# Designing a minibinder against an Actinomycetes MOSC domain-containing protein

Target sequence: MQDALPVDFEPVDLDIVGLVVSPRHRYDGRPSDGPRPAMGSDRQTSVDVRAHKGVVGDRYFGTRHRFAAVTFLAVEEVARVGASLDAPGLDPFLARRNVLTRGLDVESLVHSEFTLEQGGRSLTFRSLTRANPCAWMDVVLAPGAHQAMRGHAGIRSEPLDDGVLSVGPARLVAVRHLSPDDAAQLRREALATARRQG

Starting binder: MDEKLRKLAEIVFKKIETDPQLRKSIPPKALATILKFLAKDPKDYTEEDYEDLDYALFLFYESNGMEGKFFNYLKN

The predicted pose of the binder on its target:
């Protein structure tokens, strides 16, 4: 019989303030040329998430690097970067992360399995890596943003459940931290799997 | 897949030789991985070399907002 379960995790209330689906590549020219026009709004009020695949309709859906399938970014990180560049009012949607949050320390969730609850339903995600800033951030966010977003550009994750995320209130209800060694091993296993499936 | 990855590494190397801005946009570890792979004798390539190259090429394309081209190249 187990002596104890982790019973002292304090749920964190948060808002999902944005959801982004980017079905096509928009940066196939030089950064100085700017991105291609969108074929409509990338912003969504809800998205379907599929276990081990990502966000339905997104360019990462079904990616072989499944640990990169769903990205999270806290809008507070973008605001911090904006302040550091003396560039207030940066638009966090332009970072093209799938899930934008307020009230969640997204960066702390790297190397964890974390569970979001919304509308009586739960989805668990596994994060093994941080998301890297893209060179286009100097163009679409602000000059200097590429470097300034390092460590502030969100996390990559693999969804472990099917479900729906919607703009609105949500709760972080569980976090299981992975040791750095376990996270590295899981990443190696995912890379090996991707190679065999190619 | 291994042949596609090797060919893509050569294409990427040629691109960064002629485009210093592109070279600077790559995460340093990803660039080092690509260059190390290309310098290695092909008879000595291991499974892990190809796994690392696959991820490094993904990071290269992602860092330039071109991950969609990477995904399409490997499927076709």

All structures and binding changes here come from a model's predictions, not from measurements.

## Helix 4 and helix 2

Q: What does Asp52→His, in the binder's helix 4, do to the starting design?

A: Predicted affinity hardly moves, so the start remains the running best. Asp52 forms a salt bridge with target Arg188, whereas histidine only grazes target Leu191. Binder Glu48 and Glu51 also lose their bridges to Arg188, suggesting that these pairings are dispensable here.

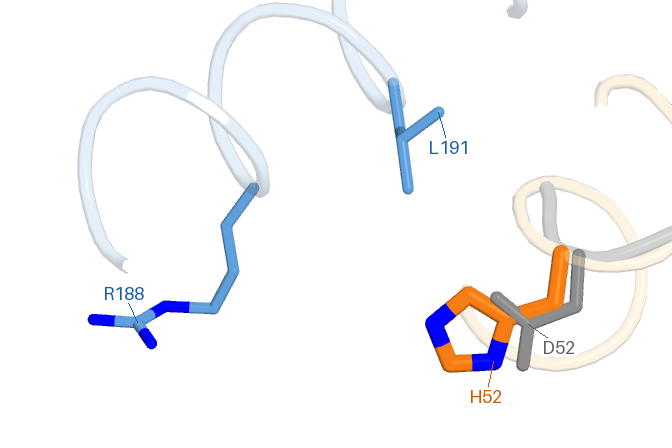
Asp52→His, with the old side chain gray, the new one orange, and target Arg188 and Leu191 blue. These views use one predicted model apiece and draw its polar contacts as dashes; only those that persist from model to model count as bonds in the text.

Q: How does Phe58→Ser, further along that helix, fare?

A: It scores far below the running best. The phenylalanine lies against target Tyr60, His65 and Ala68, and with serine the binder cannot be placed reliably. A small polar side chain probably leaves this surface uncovered.

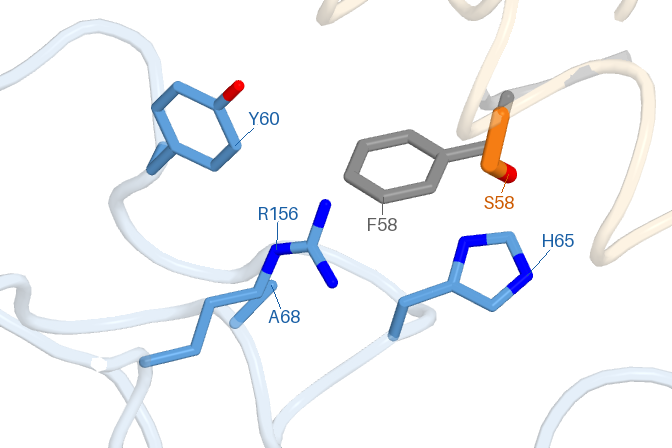
Phe58→Ser, laid onto the earlier design's pose beside target Tyr60, His65, Ala68 and Arg156.

Q: What about Ser25→Asn/Asp54→Glu, in helices 2 and 4?

A: The pair is expected to enhance affinity and becomes the running best. Asn25 settles against target His146, which serine only brushed. Glu54 keeps the salt bridge to target Arg64 and, being a carbon longer, also reaches target Leu191 and hydrogen-bonds to His65. Either mutation, or both, could be responsible.

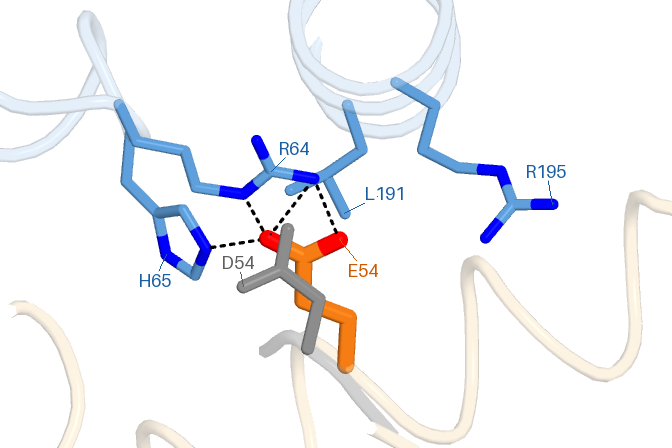
Asp54→Glu with target Arg64, His65, Leu191 and Arg195.

Q: What follows from Glu48→Trp, early in helix 4?

A: This mutation is expected to reduce affinity sharply. Glu48 rests against target Arg188 and pairs with its charge, while the tryptophan variant has no dependable binding arrangement. Since Asp52→His lost that bridge without penalty, the bulky ring may matter more than the missing charge.

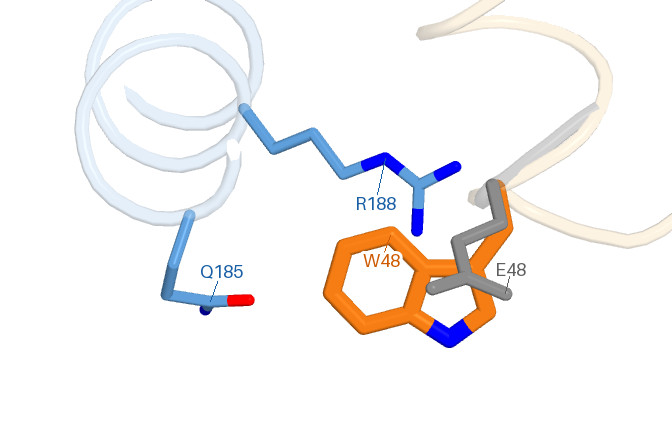
Glu48→Trp, laid onto the earlier design's pose near target Gln185 and Arg188.

Q: Where does Tyr55→Glu, in the middle of helix 4, rank?

A: It scores below the running best. Tyrosine touches target Phe67, Thr129 and Arg187. Glutamate forms a salt bridge with Arg187 and meets target Leu191, but leaves Phe67 and Thr129. The new charge pair apparently cannot replace the ring's packing.

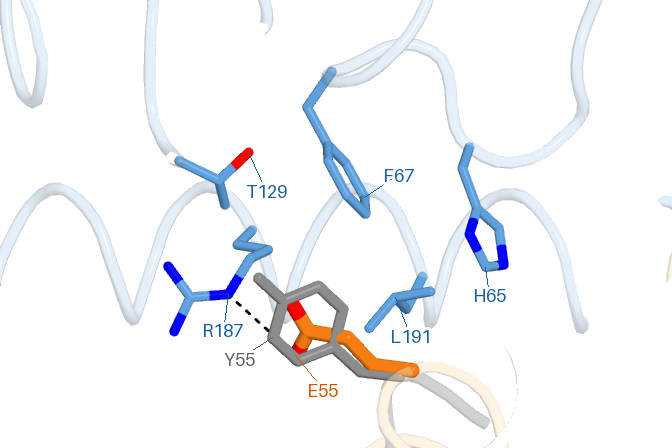
Tyr55→Glu among target Phe67, Thr129, Arg187 and Leu191.

Q: And Glu51→Leu, one helical turn earlier?

A: The variant scores above the running best and takes its place. Glutamate contacts target Leu191 and Ala192; leucine keeps both and adds Arg188 and Arg195 on the same target helix. Arginine has a hydrocarbon stem beneath its charged tip, so this patch plausibly suits a nonpolar side chain despite its positive charge.

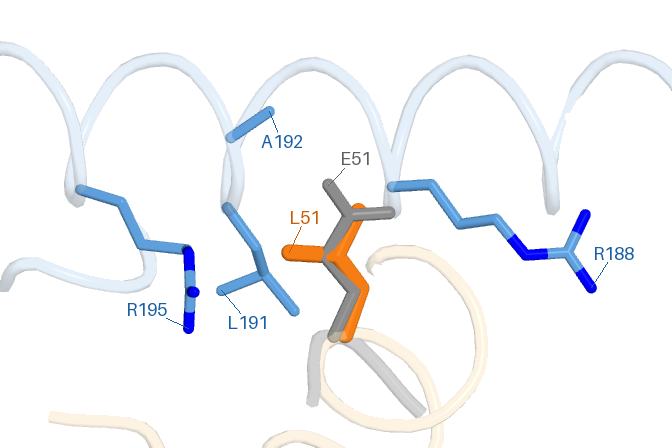
Glu51→Leu facing target Arg188, Leu191, Ala192 and Arg195.

## Helices 4 and 5 along the target's His65 region

Q: What is the effect of Phe71→Tyr in the binder's helix 5?

A: It scores about level with the running best and is not kept. Phenylalanine touches target His65, while tyrosine also reaches target Tyr60 and hydrogen-bonds to Thr63 and His65. Such bonds may merely repay the cost of taking polar groups away from water.

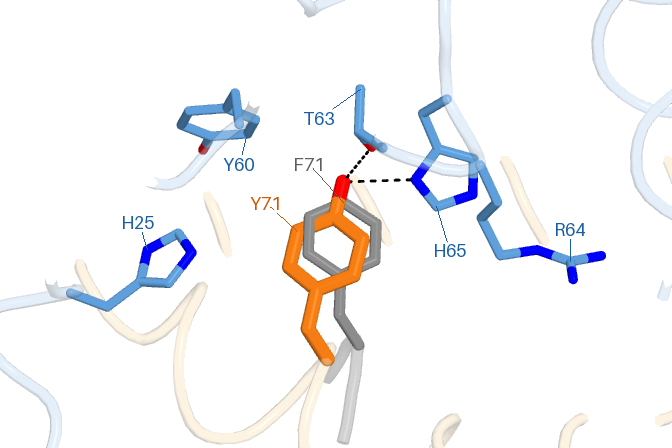
Phe71→Tyr near target Tyr60, Thr63, Arg64 and His65.

Q: How does the design respond to Glu54→Gln in helix 4?

A: Predicted affinity falls steeply. Glutamine preserves the hydrogen bond to target His65 and the contact with Leu191, and it meets target Arg195, but the salt bridge to Arg64 is gone. Because the two side chains are nearly the same size, the negative charge is probably what counts.

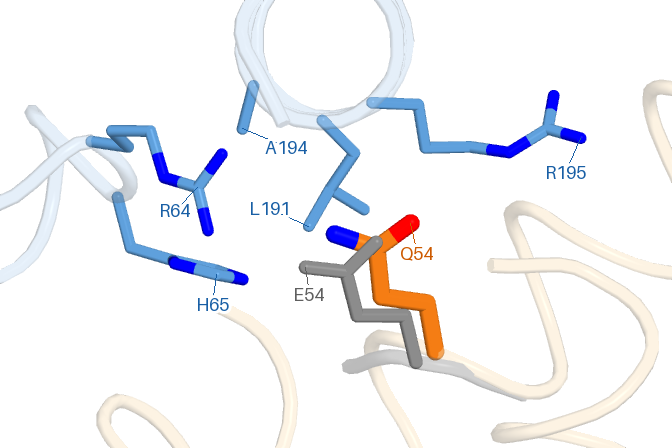
Glu54→Gln beside target Arg64, His65, Leu191 and Arg195.

Q: What happens when Tyr55→Phe removes the hydroxyl from the next residue?

A: Affinity is expected to stay much the same, and Tyr55 remains. Both rings contact target Phe67, Thr129 and Arg187, which suggests that the ring does the work and the hydroxyl adds little.

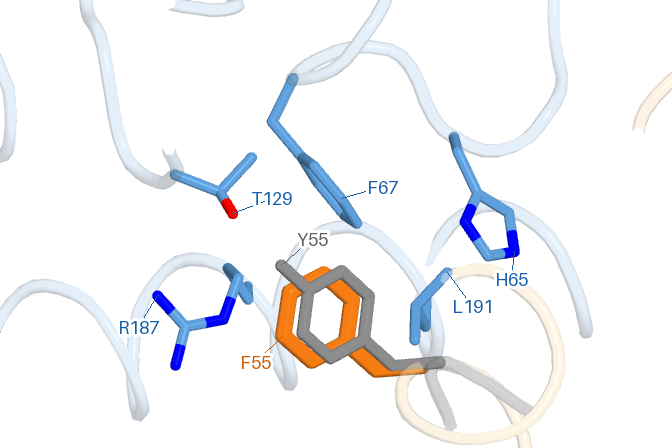
Tyr55→Phe with target Phe67, Thr129 and Arg187.

Q: How does Glu62→Leu/Phe71→Val, spanning helices 4 and 5, compare?

A: Together the mutations are expected to reduce affinity. Glu62 hydrogen-bonds to the side chain and backbone of target Asn132 and forms a salt bridge with Arg156; leucine simply leans on Arg156. Val71 loses the phenylalanine's contact with target His65. This variant alone cannot separate the two losses.

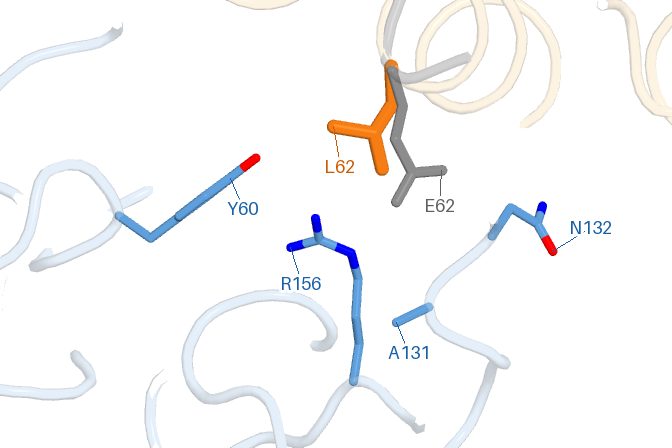
Glu62→Leu near target Tyr60, Ala131, Asn132 and Arg156.

Q: What comes of Phe58→Gln in helix 4?

A: The variant scores far below the running best. Phe58 sits against target Tyr60 and His65, and glutamine, like serine, leaves the binder's placement uncertain. Even a longer polar side chain seems a poor substitute for a flat, hydrophobic ring.

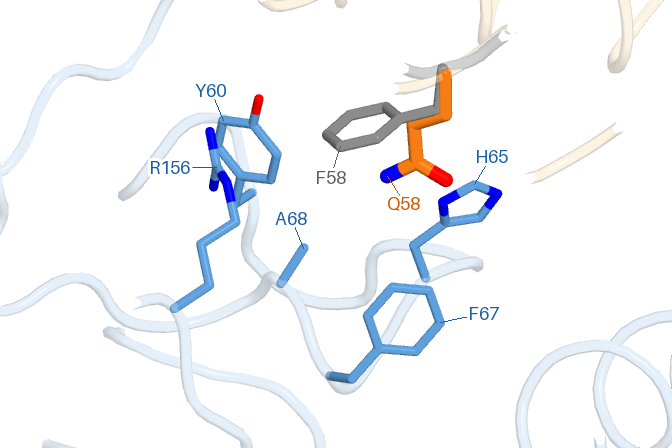
Phe58→Gln, laid onto the earlier design's pose by target Tyr60, His65, Phe67 and Ala68.

## A binder loop and the far end of helix 4

Q: What does Asp19→Asn do in a loop of the binder?

A: Predicted affinity is essentially unchanged, and the running best stands. Neither residue makes lasting contact with the target, so removing this charge probably has little to disturb.

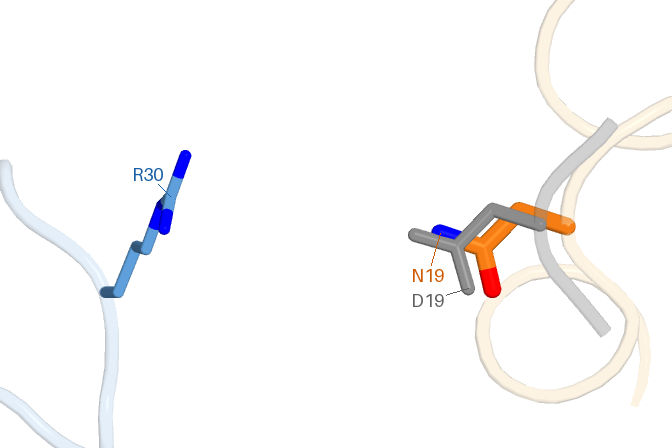
Asp19→Asn shown with target Arg30.

Q: How about Glu62→Ser, late in helix 4?

A: It roughly matches the running best and is not carried forward. Serine gives up the bonds to target Asn132 and Arg156 and only skims Cys134, so Glu62 appears less important than its contacts suggest. The earlier drop with Glu62→Leu/Phe71→Val may therefore reflect the missing ring at 71, or a poor fit of leucine at 62.

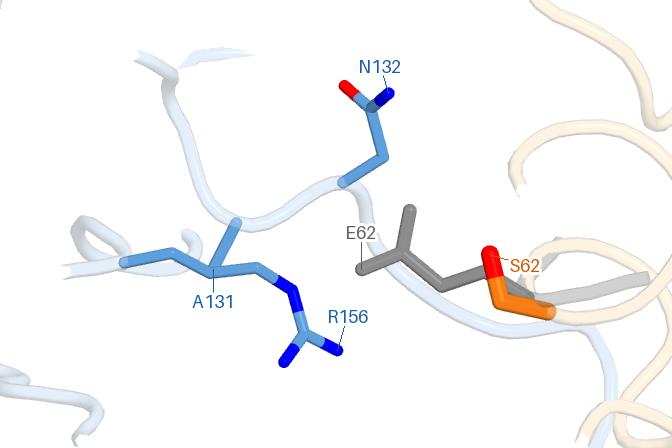
Glu62→Ser beside target Ala131, Asn132 and Arg156.

## The nonpolar side chains of helices 4 and 5

Q: Where does Leu51→Tyr/Phe70→His, with one mutation in each helix, land?

A: It scores far below the running best. Tyr51 meets the same target residues as leucine (Arg188, Leu191, Ala192 and Arg195), and position 70 stays at the fringe of target His65. Binder Phe71 loses its hold on His65, but the contacts do not clearly explain so large a fall or show which mutation causes it.

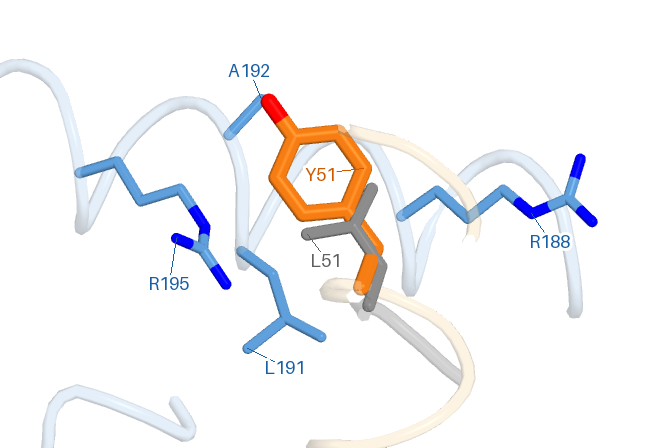
Leu51→Tyr facing target Arg188, Leu191, Ala192 and Arg195.

Q: What is the result of Tyr55→Ile in helix 4?

A: Isoleucine is expected to reduce affinity. It retains target Phe67 and Arg187 but trades Thr129 for Leu191. With phenylalanine tolerated and both glutamate and isoleucine scoring lower, this position seems to call for an aromatic shape as well as hydrophobicity.

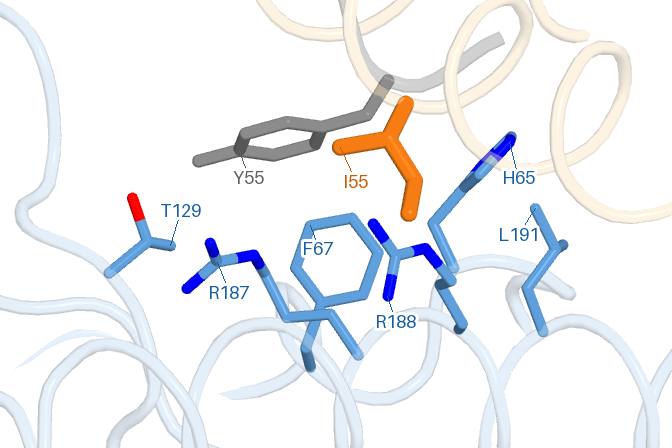
Tyr55→Ile among target Phe67, Thr129, Arg187 and Leu191.

Q: And Leu59→Val, a turn further on?

A: Valine scores above the running best and is carried forward. Both side chains make only glancing contact with target Asn132, which does not explain the gain. Elsewhere, binder Phe58 reaches target Arg156 and binder Glu48 forms a salt bridge with target Arg188, so the smaller residue may let the helix seat differently.

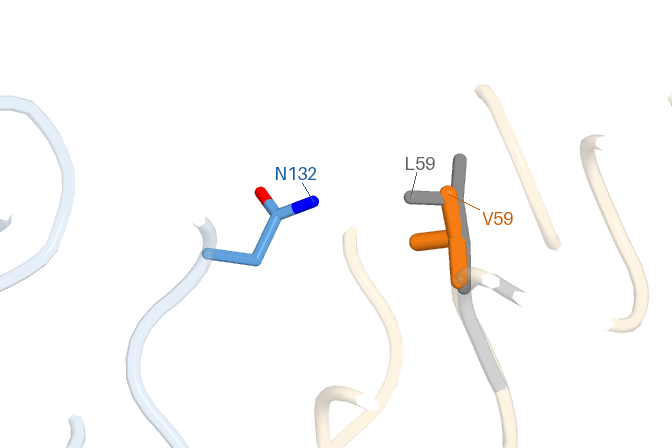
Leu59→Val next to target Asn132.

Q: How does Tyr55→Met/Phe58→Trp, on the same helix, fare?

A: The pair is expected to reduce affinity greatly. Met55 keeps tyrosine's contacts with target Phe67, Thr129 and Arg187. Trp58 stays on target His65 and Arg156 but leaves Tyr60 for Phe67 and Ala68. Losing the ring at 55, enlarging it at 58, or both could be the cause.

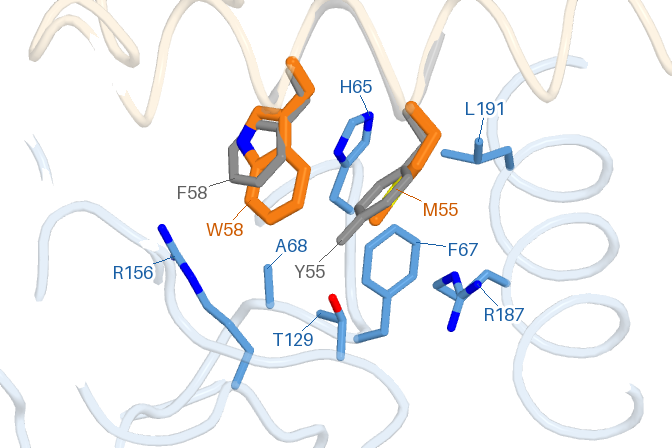
Tyr55→Met/Phe58→Trp with target His65, Phe67, Ala68, Thr129, Arg156 and Arg187.

## The whole interface

The best design of the series carries Ser25→Asn/Glu51→Leu/Asp54→Glu/Leu59→Val. It scores far above the start, and its interface is predicted with confidence.

Final binder: MDEKLRKLAEIVFKKIETDPQLRKNIPPKALATILKFLAKDPKDYTEEDYLDLEYALFVFYESNGMEGKFFNYLKN

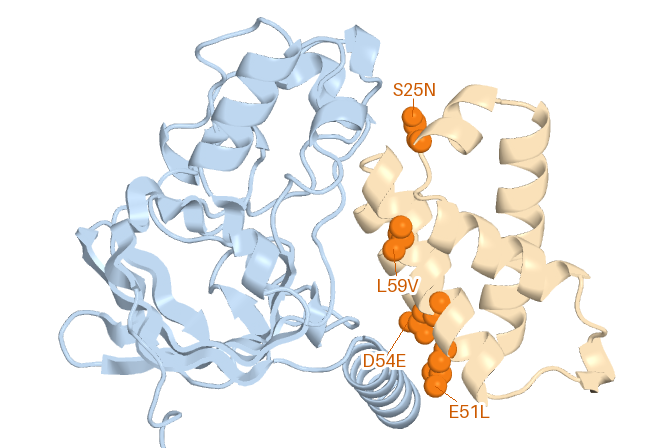
The final complex, with the target pale blue, the binder pale orange and the side chains that differ from the start as orange spheres.

The predictions favor an interface carried by the binder's helix 4. They call for leucine at 51 against the target helix around Leu191, and a negative charge at 54, glutamate in the best design, beside target Arg64 and His65. Position 55 does best with tyrosine or phenylalanine against target Phe67, Thr129 and Arg187, and position 58 with phenylalanine against target Tyr60 and His65. Valine is preferred to leucine at 59, while Asn25 has support only alongside Glu54.

Binder positions 19, 52, 62 and 71 each tolerate the single mutation tried, even where polar bonds come or go. The predictions argue against polar replacements for Phe58, neutralizing Glu54, removing the ring at 55 and placing tryptophan at 48. They also disfavor Leu62 with Val71, Tyr51 with His70, and Met55 with Trp58, though these binder changes are judged only as pairs.